Interviewer: The target is PLASTID MOVEMENT IMPAIRED 1 (PMI1) from Arabidopsis thaliana: LVRIGMQKLSCLLSVEVVAAQNLPASMNGLRLGVCVRKKETKDGAVQTMPCRVSQGSADFEETLFIKCHVYYSPANGKGSPAKFEARPFLFYLFAVDAKELEFGRHVVDLSELIQESVEKMNYEGARVRQWDMNWGLSGKAKGGELALKLGFQI

The starting binder is a nanobody: EVQLVESGGGLVQPGGSLRLSCAASGFTFSSEYWIGWVRRAPGKGEELVARISGSGDSTSYADSVKGRFTISADISKNTAYLQMNSLRVEDTAVYYCARDSGYELSFDYWGQGTLVTVSS

Here is the predicted structure of the unmutated complex.
């Protein structure tokens, strides 16, 4: 047998989309959304409902939940630790009525979050369950920030 | 023709529970469509409550209901459900089931609505 003990980890990725903030006044009145998808597929993208920019902010206050799987190889007898296969997700802000506008893209690999959570548990006895992200925006939104909170459940 | 029929509304006390159903016909639940619940309280605009992909793999909730409401789908019955727990007076509204094409962020078909009243 070439491969034995490959494990499937069923996960629920949570994405709390808080707000896009500090947006230039030229963006007031635009309807914005946040898209989250697996990096390698167009199917299964999850988007917030549109949120209109007012006074430099779009306050989404919406949480997305995305069912996914992460595969891992358990530690073997040669001292190798468990290794999680990559599971990258793409995140971006978009303008609903002006899709040609680009505000930057960000990638988070769920396998790295899982690995960090496992390592924190092993070293400190605590599980890290939430990652606060504050990403700088680009293009027309330069100077603005996208605020998210990421988590996962098994 | 596409139809969405809601049921399960009624009068409930604060802290109580209700389960809303949305029976769909004229299309089959699939990854192409999302089903959503939108509510309208007296004197207020439309508020997204929850959405589920037709495959059932993804959901979305307004933060005001997250943790209290659960959206689900039974593909074999072509029906979506909204389980509403820990109801508050602020949840009083007409609840509409609606279909969203996933990527267009707009609902193209709506049900007639079902009234939920939360009152002591």
């Amino acid at each position: 047998l070439v491969r034995i003990g490959m494990q499937k980890l069923s996960c629920l990725l949570s994405v709390e989309v808080v707000a896009a903030q500090n947006l230039p006044a030229s963006m007031n009145g635009l309807r914005l959304g946040v898209c989250v998808r697996k990096k390698e597929t167009k199917d299964g993208a999850v988007q917030t409902m549109p949120c209109r920019v007012s006074q430099g902010s779009a306050d989404f206050e919406e949480t997305l939940f995305i069912k996914c799987h992460v595969y891992y190889s358990p530690a073997n007898g040669k001292g190798s630790p468990a290794k999680f296969e990559a599971r990258p997700f793409l995140f971006y802000l978009f303008a609903v009525d002006a899709k040609e506008l680009e505000f930057g893209r960000h990638v988070v690999d769920l396998s790295e979050l899982i690995q960090e959570s496992v390592e924190k548990m092993n070293y400190e006895g605590a599980r890290v369950r939430q990652w606060d992200m504050n990403w700088g925006l680009s293009g027309k939104a330069k100077g603005g920030e996208l605020a998210l909170k990421l988590g996962f459940q098994i | 023709e596409v139809q969405l029929v809601e049921s399960g509304g009624g009068l409930v006390q604060p802290g109580g529970s209700l389960r809303l159903s949305c029976a769909a016909s004229g299309f089959t639940f699939s990854s192409e469509y999302w089903i959503g619940w939108v509510r309208r309280a007296p004197g207020k605009g439309e508020e997204l409550v929850a959405r589920i992909s037709g495959s059932g793999d993804s959901t979305s909730y307004a933060d005001s209901v997250k943790g209290r409401f659960t959206i689900s789908a039974d593909i074999s019955k072509n029906t979506a459900y909204l389980q509403m727990n820990s109801l508050r007076v602020e949840d009083t509204a007409v609840y509409y089931c609606a279909r969203d094409s996933g990527y267009e962020l707009s609902f193209d078909y709506w049900g007639q609505g079902t009234l939920v009243t939360v009152s002591s």

Numbering each chain sequentially, how does it sit?

Designer: Structures and outcomes here are all predicted, not measured. Binder residues 57 to 63 pair backbone to backbone with the target strand from Glu61 to Lys67. Binder Arg51 forms a salt bridge with target Glu62, while Leu105, in the binder's CDR3 loop, rests against target Gln47, Pro50 and Phe94. This design is our first reference.

Interviewer: Does the binder variant with Tyr103 to Glu, Glu104 to Tyr and Leu105 to Trp bind more tightly?

Designer: No, predicted binding is probably weaker. Tyr104 reaches target Gln47, but Trp105 loses leucine's contact with target Phe94, and binder Arg51 and Phe107 come off target Met49.

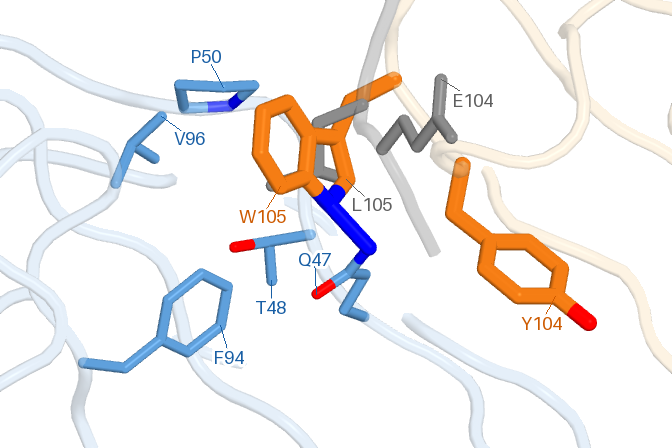
Leu105 to Trp and Glu104 to Tyr near target Gln47 and Phe94, with old side chains gray, new ones orange and target residues blue. Only one of the repeated predictions is pictured each time, with dashes for its possible hydrogen bonds; only those that persist from model to model count as bonds in the text.

Interviewer: Do Arg51 to Gln, Thr59 to Met and Gly102 to Val give better affinity?

Designer: No, far poorer predicted affinity, and the binder cannot be placed reliably. Losing Arg51's salt bridge may matter, but the three mutations cannot be separated.

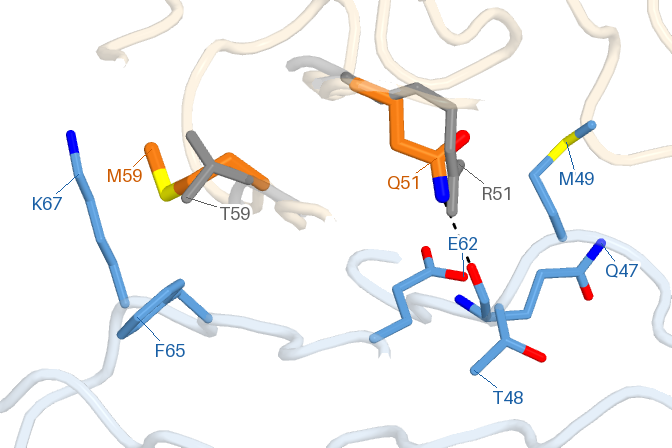
Thr59 to Met and Arg51 to Gln near target Met49, Glu62 and Phe65.

Interviewer: Tyr103 to Gln with Leu105 to Ile: good idea or bad?

Designer: Neither, really. Modelled binding holds steady. Tyr103 only grazed the target, and isoleucine, similarly hydrophobic, keeps leucine's contacts while adding target Met49. The reference stays.

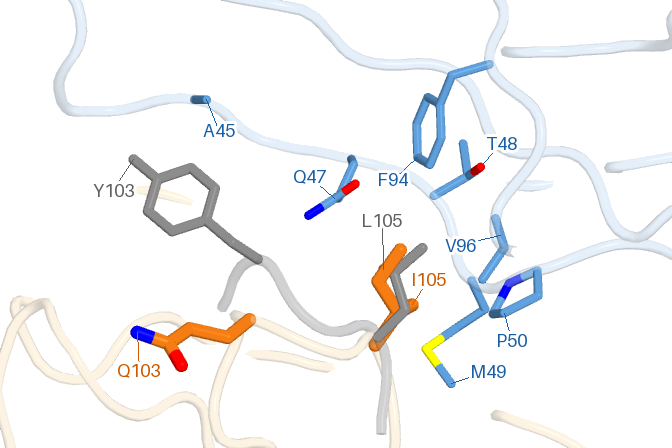
Leu105 to Ile and Tyr103 to Gln near target Gln47, Met49 and Phe94.

Interviewer: Is binding tighter with Asp63 to Asn, Ser101 to Thr and Ser106 to Asp?

Designer: Yes, it is predicted to be tighter, and this becomes the reference. Asp63, in the binder's framework, held a negative charge near target Glu16. Neutral asparagine keeps the backbone pairing and hydrogen-bonds to target Glu16, Glu61 and Thr63. Relieved repulsion is the likely explanation, since positions 101 and 106 make no lasting contact.

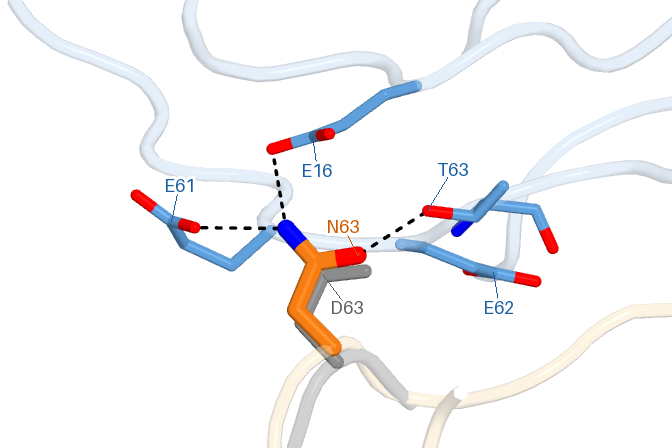
Asp63 to Asn near target Glu16, Glu61 and Thr63.

Interviewer: Do Arg51 to Asp, Gly56 to Gln, Gly102 to Asn and Leu105 to Tyr improve affinity?

Designer: No, computed affinity is far poorer, with no dependable binding position. Aspartate would face target Glu62 with a like charge where arginine formed a salt bridge, though the other mutations may contribute.

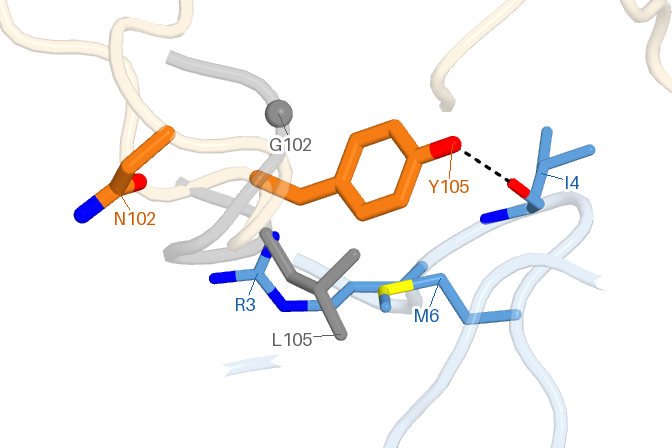
Leu105 to Tyr and Gly102 to Asn, with the old binder laid onto the new pose, near target Arg3, Ile4 and Met6.

Interviewer: Thr101 to Ser, Gly102 to Pro, Leu105 to Tyr and Asp106 to Ser: good idea or bad?

Designer: Good idea, predicted affinity rises. This is the new reference, with both original serines restored. Tyr105 keeps leucine's contacts, extends to target Val96 and hydrogen-bonds to target Lys99. Pro102 loses glycine's backbone hydrogen bond to target Gln47 but may stiffen the loop, so either mutation could be helping.

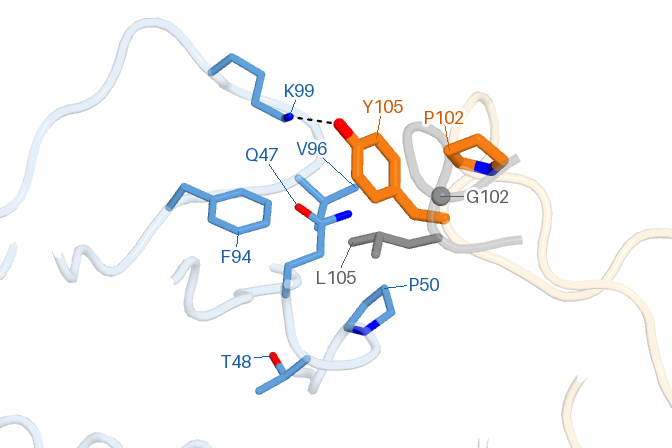
Leu105 to Tyr and Gly102 to Pro near target Gln47, Phe94, Val96 and Lys99.

Interviewer: Does the variant with Ser58 to Tyr, Tyr103 to Glu and Glu104 to Leu bind more tightly?

Designer: No, modelled binding is essentially unchanged, so the reference stands. Ser58 touched target Val46, and tyrosine adds target Gly44 and Ile66 without a net gain. Positions 103 and 104 hardly engage.

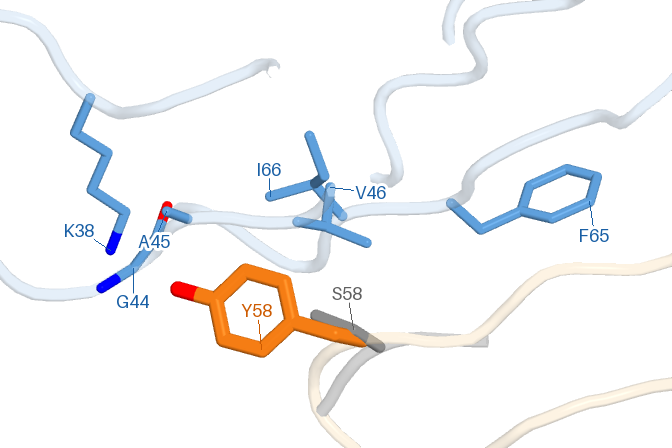
Ser58 to Tyr near target Gly44, Val46 and Ile66.

Interviewer: Do Phe29 to Ile, Glu32 to Gly and Ser58 to Tyr give better affinity?

Designer: No, poorer predicted affinity. The contacts don't explain it: Tyr58 gains a hydrogen bond to the backbone of target Gly44, and positions 29 and 32 have no stable contact before or after. Perhaps they support the binder's CDR1 loop.

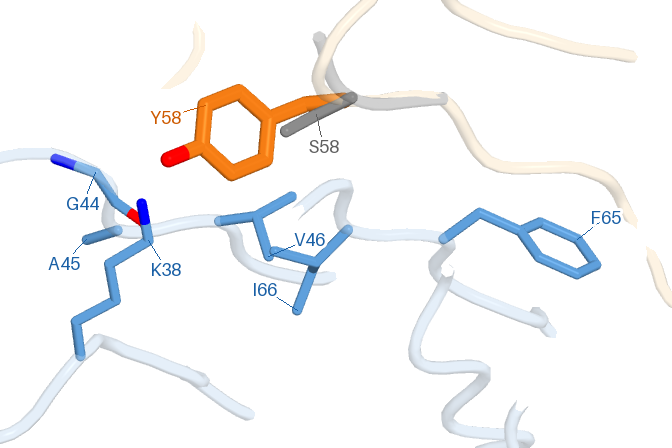
Ser58 to Tyr beside target Gly44, Ala45 and Val46.

Interviewer: Asn63 to Ser, Tyr103 to Glu and Glu104 to Leu: good idea or bad?

Designer: Mildly bad; expected binding drops slightly. Serine still holds target Glu61 but loses asparagine's hydrogen bonds to target Glu16 and Thr63, plausibly because it is shorter. The other two positions stay off the target.

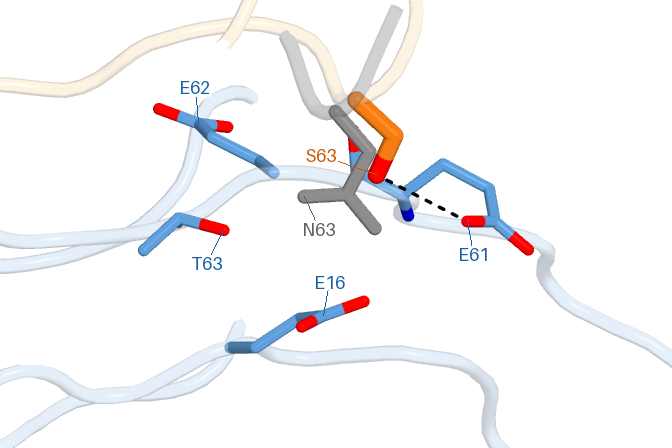
Asn63 to Ser near target Glu16, Glu61 and Thr63.

Interviewer: Is binding tighter with Ser58 to Tyr and Lys66 to Ala?

Designer: No, it is predicted to be about the same, and the reference stays. Tyr58 covers more surface, while alanine gives up lysine's salt bridge to target Glu16 and hydrogen bond to target Thr63.

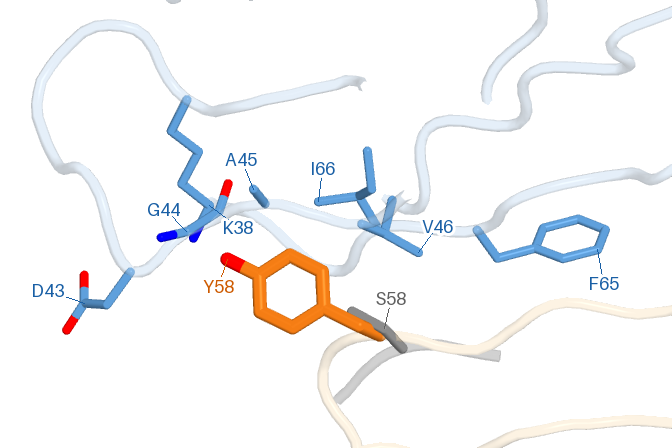
Ser58 to Tyr near target Gly44, Ala45, Val46 and Ile66.

Interviewer: Does Ser58 to Tyr alone improve affinity?

Designer: No, computed affinity is probably poorer, despite broader packing and a hydrogen bond to target Lys38. The contacts offer no clear reason, a reminder that touching more need not help.

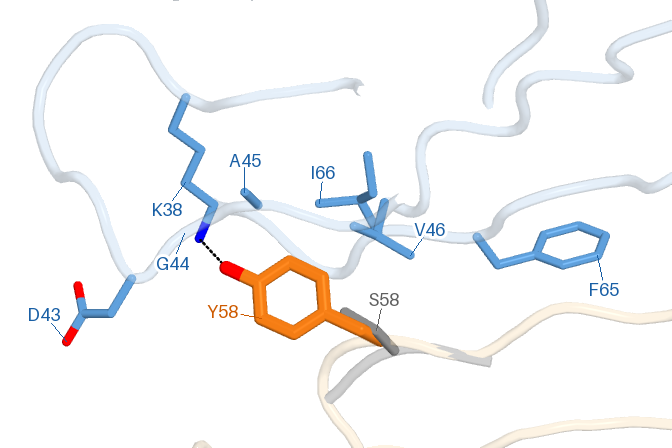
Ser58 to Tyr near target Lys38, Val46 and Ile66.

Interviewer: Ser58 to Tyr, Lys66 to Ala and Asp100 to Tyr: good idea or bad?

Designer: Good idea, predicted affinity rises, and all three enter the reference. Asp100 only brushed target Met49, whereas tyrosine lies against it, and aromatic rings generally suit methionine. The other two mutations together were neutral, so Tyr100 appears to make the difference in this combination.

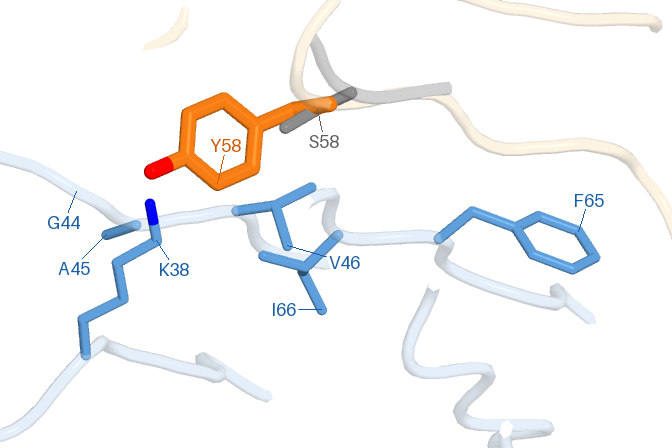
Ser58 to Tyr beside target Gly44, Ala45, Val46 and Ile66.

Interviewer: Does the variant with Glu32 to Arg, Tyr100 to Asp and Tyr103 to Ser bind more tightly?

Designer: No; modelled binding is weaker. Position 100 loses its contact with target Met49, the likeliest cause, since positions 32 and 103 have little or no hold on the target.

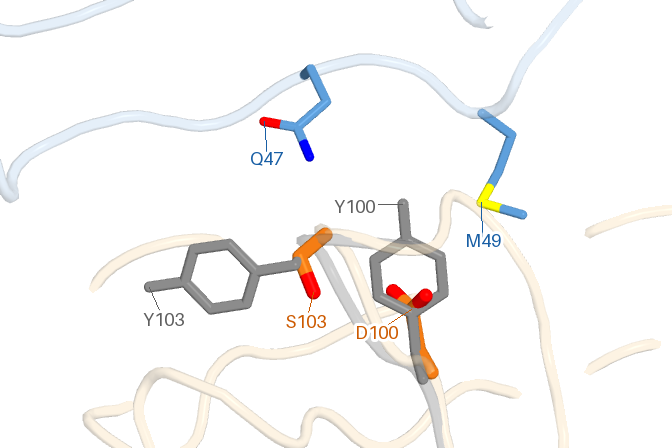
Tyr100 to Asp and Tyr103 to Ser near target Gln47 and Met49.

Interviewer: Do Glu32 to Arg, Tyr103 to Ser and Tyr105 to Trp give better affinity?

Designer: No, slightly poorer predicted affinity. Tryptophan touches the same target residues as tyrosine, so contacts leave the dip unexplained. This variant shares two mutations with the previous one but keeps Tyr100 and loses less, consistent with that ring mattering.

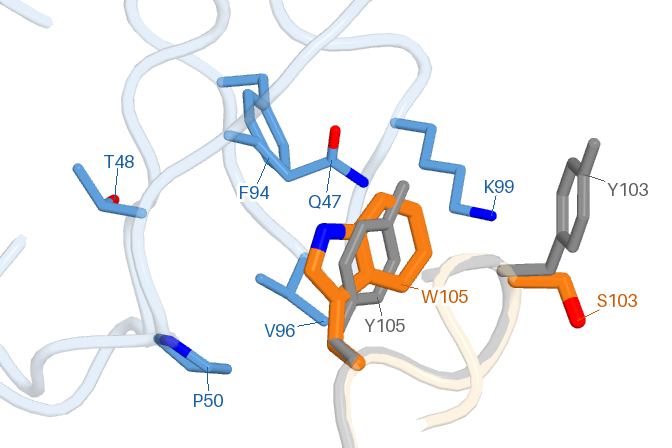
Tyr105 to Trp and Tyr103 to Ser near target Pro50, Phe94 and Lys99.

Interviewer: Which design is best overall?

Designer: The one carrying Ser58 to Tyr, Asp63 to Asn, Lys66 to Ala, Asp100 to Tyr, Gly102 to Pro and Leu105 to Tyr. It has a confidently modelled interface and is predicted to bind far better than the start: EVQLVESGGGLVQPGGSLRLSCAASGFTFSSEYWIGWVRRAPGKGEELVARISGSGDYTSYANSVAGRFTISADISKNTAYLQMNSLRVEDTAVYYCARYSPYEYSFDYWGQGTLVTVSS

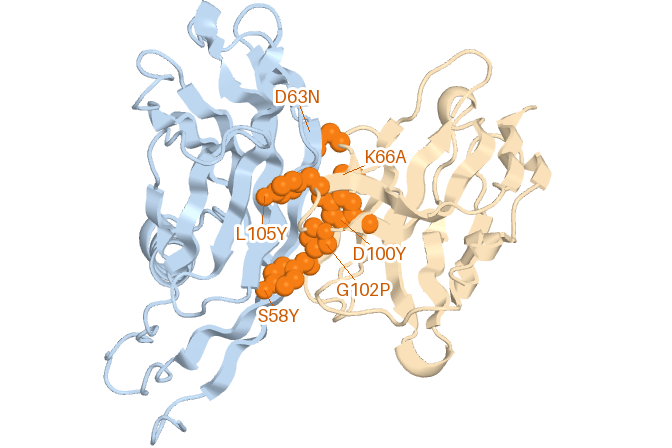
The final complex, target pale blue and binder pale orange, with side chains that differ from the start as orange spheres.

Interviewer: What does this target want from a binder?

Designer: The predictions favor backbone pairing through binder positions 57, 59, 61 and 63, with a neutral amide at 63 beside the target's glutamates. They favor tyrosine at binder position 100 against target Met49, and at 105 across target Pro50, Phe94, Val96 and Lys99, accompanied by binder Pro102. They also favor keeping binder Arg51 opposite target Glu62, though it was never mutated alone.

On the binder, Tyr58 offers no predicted gain by itself, and Lys66 seems dispensable alongside it. The predictions argue against an acid at 63 or 51 and, more tentatively, against serine at 63, tryptophan at 105, or replacing Phe29 and Glu32 together.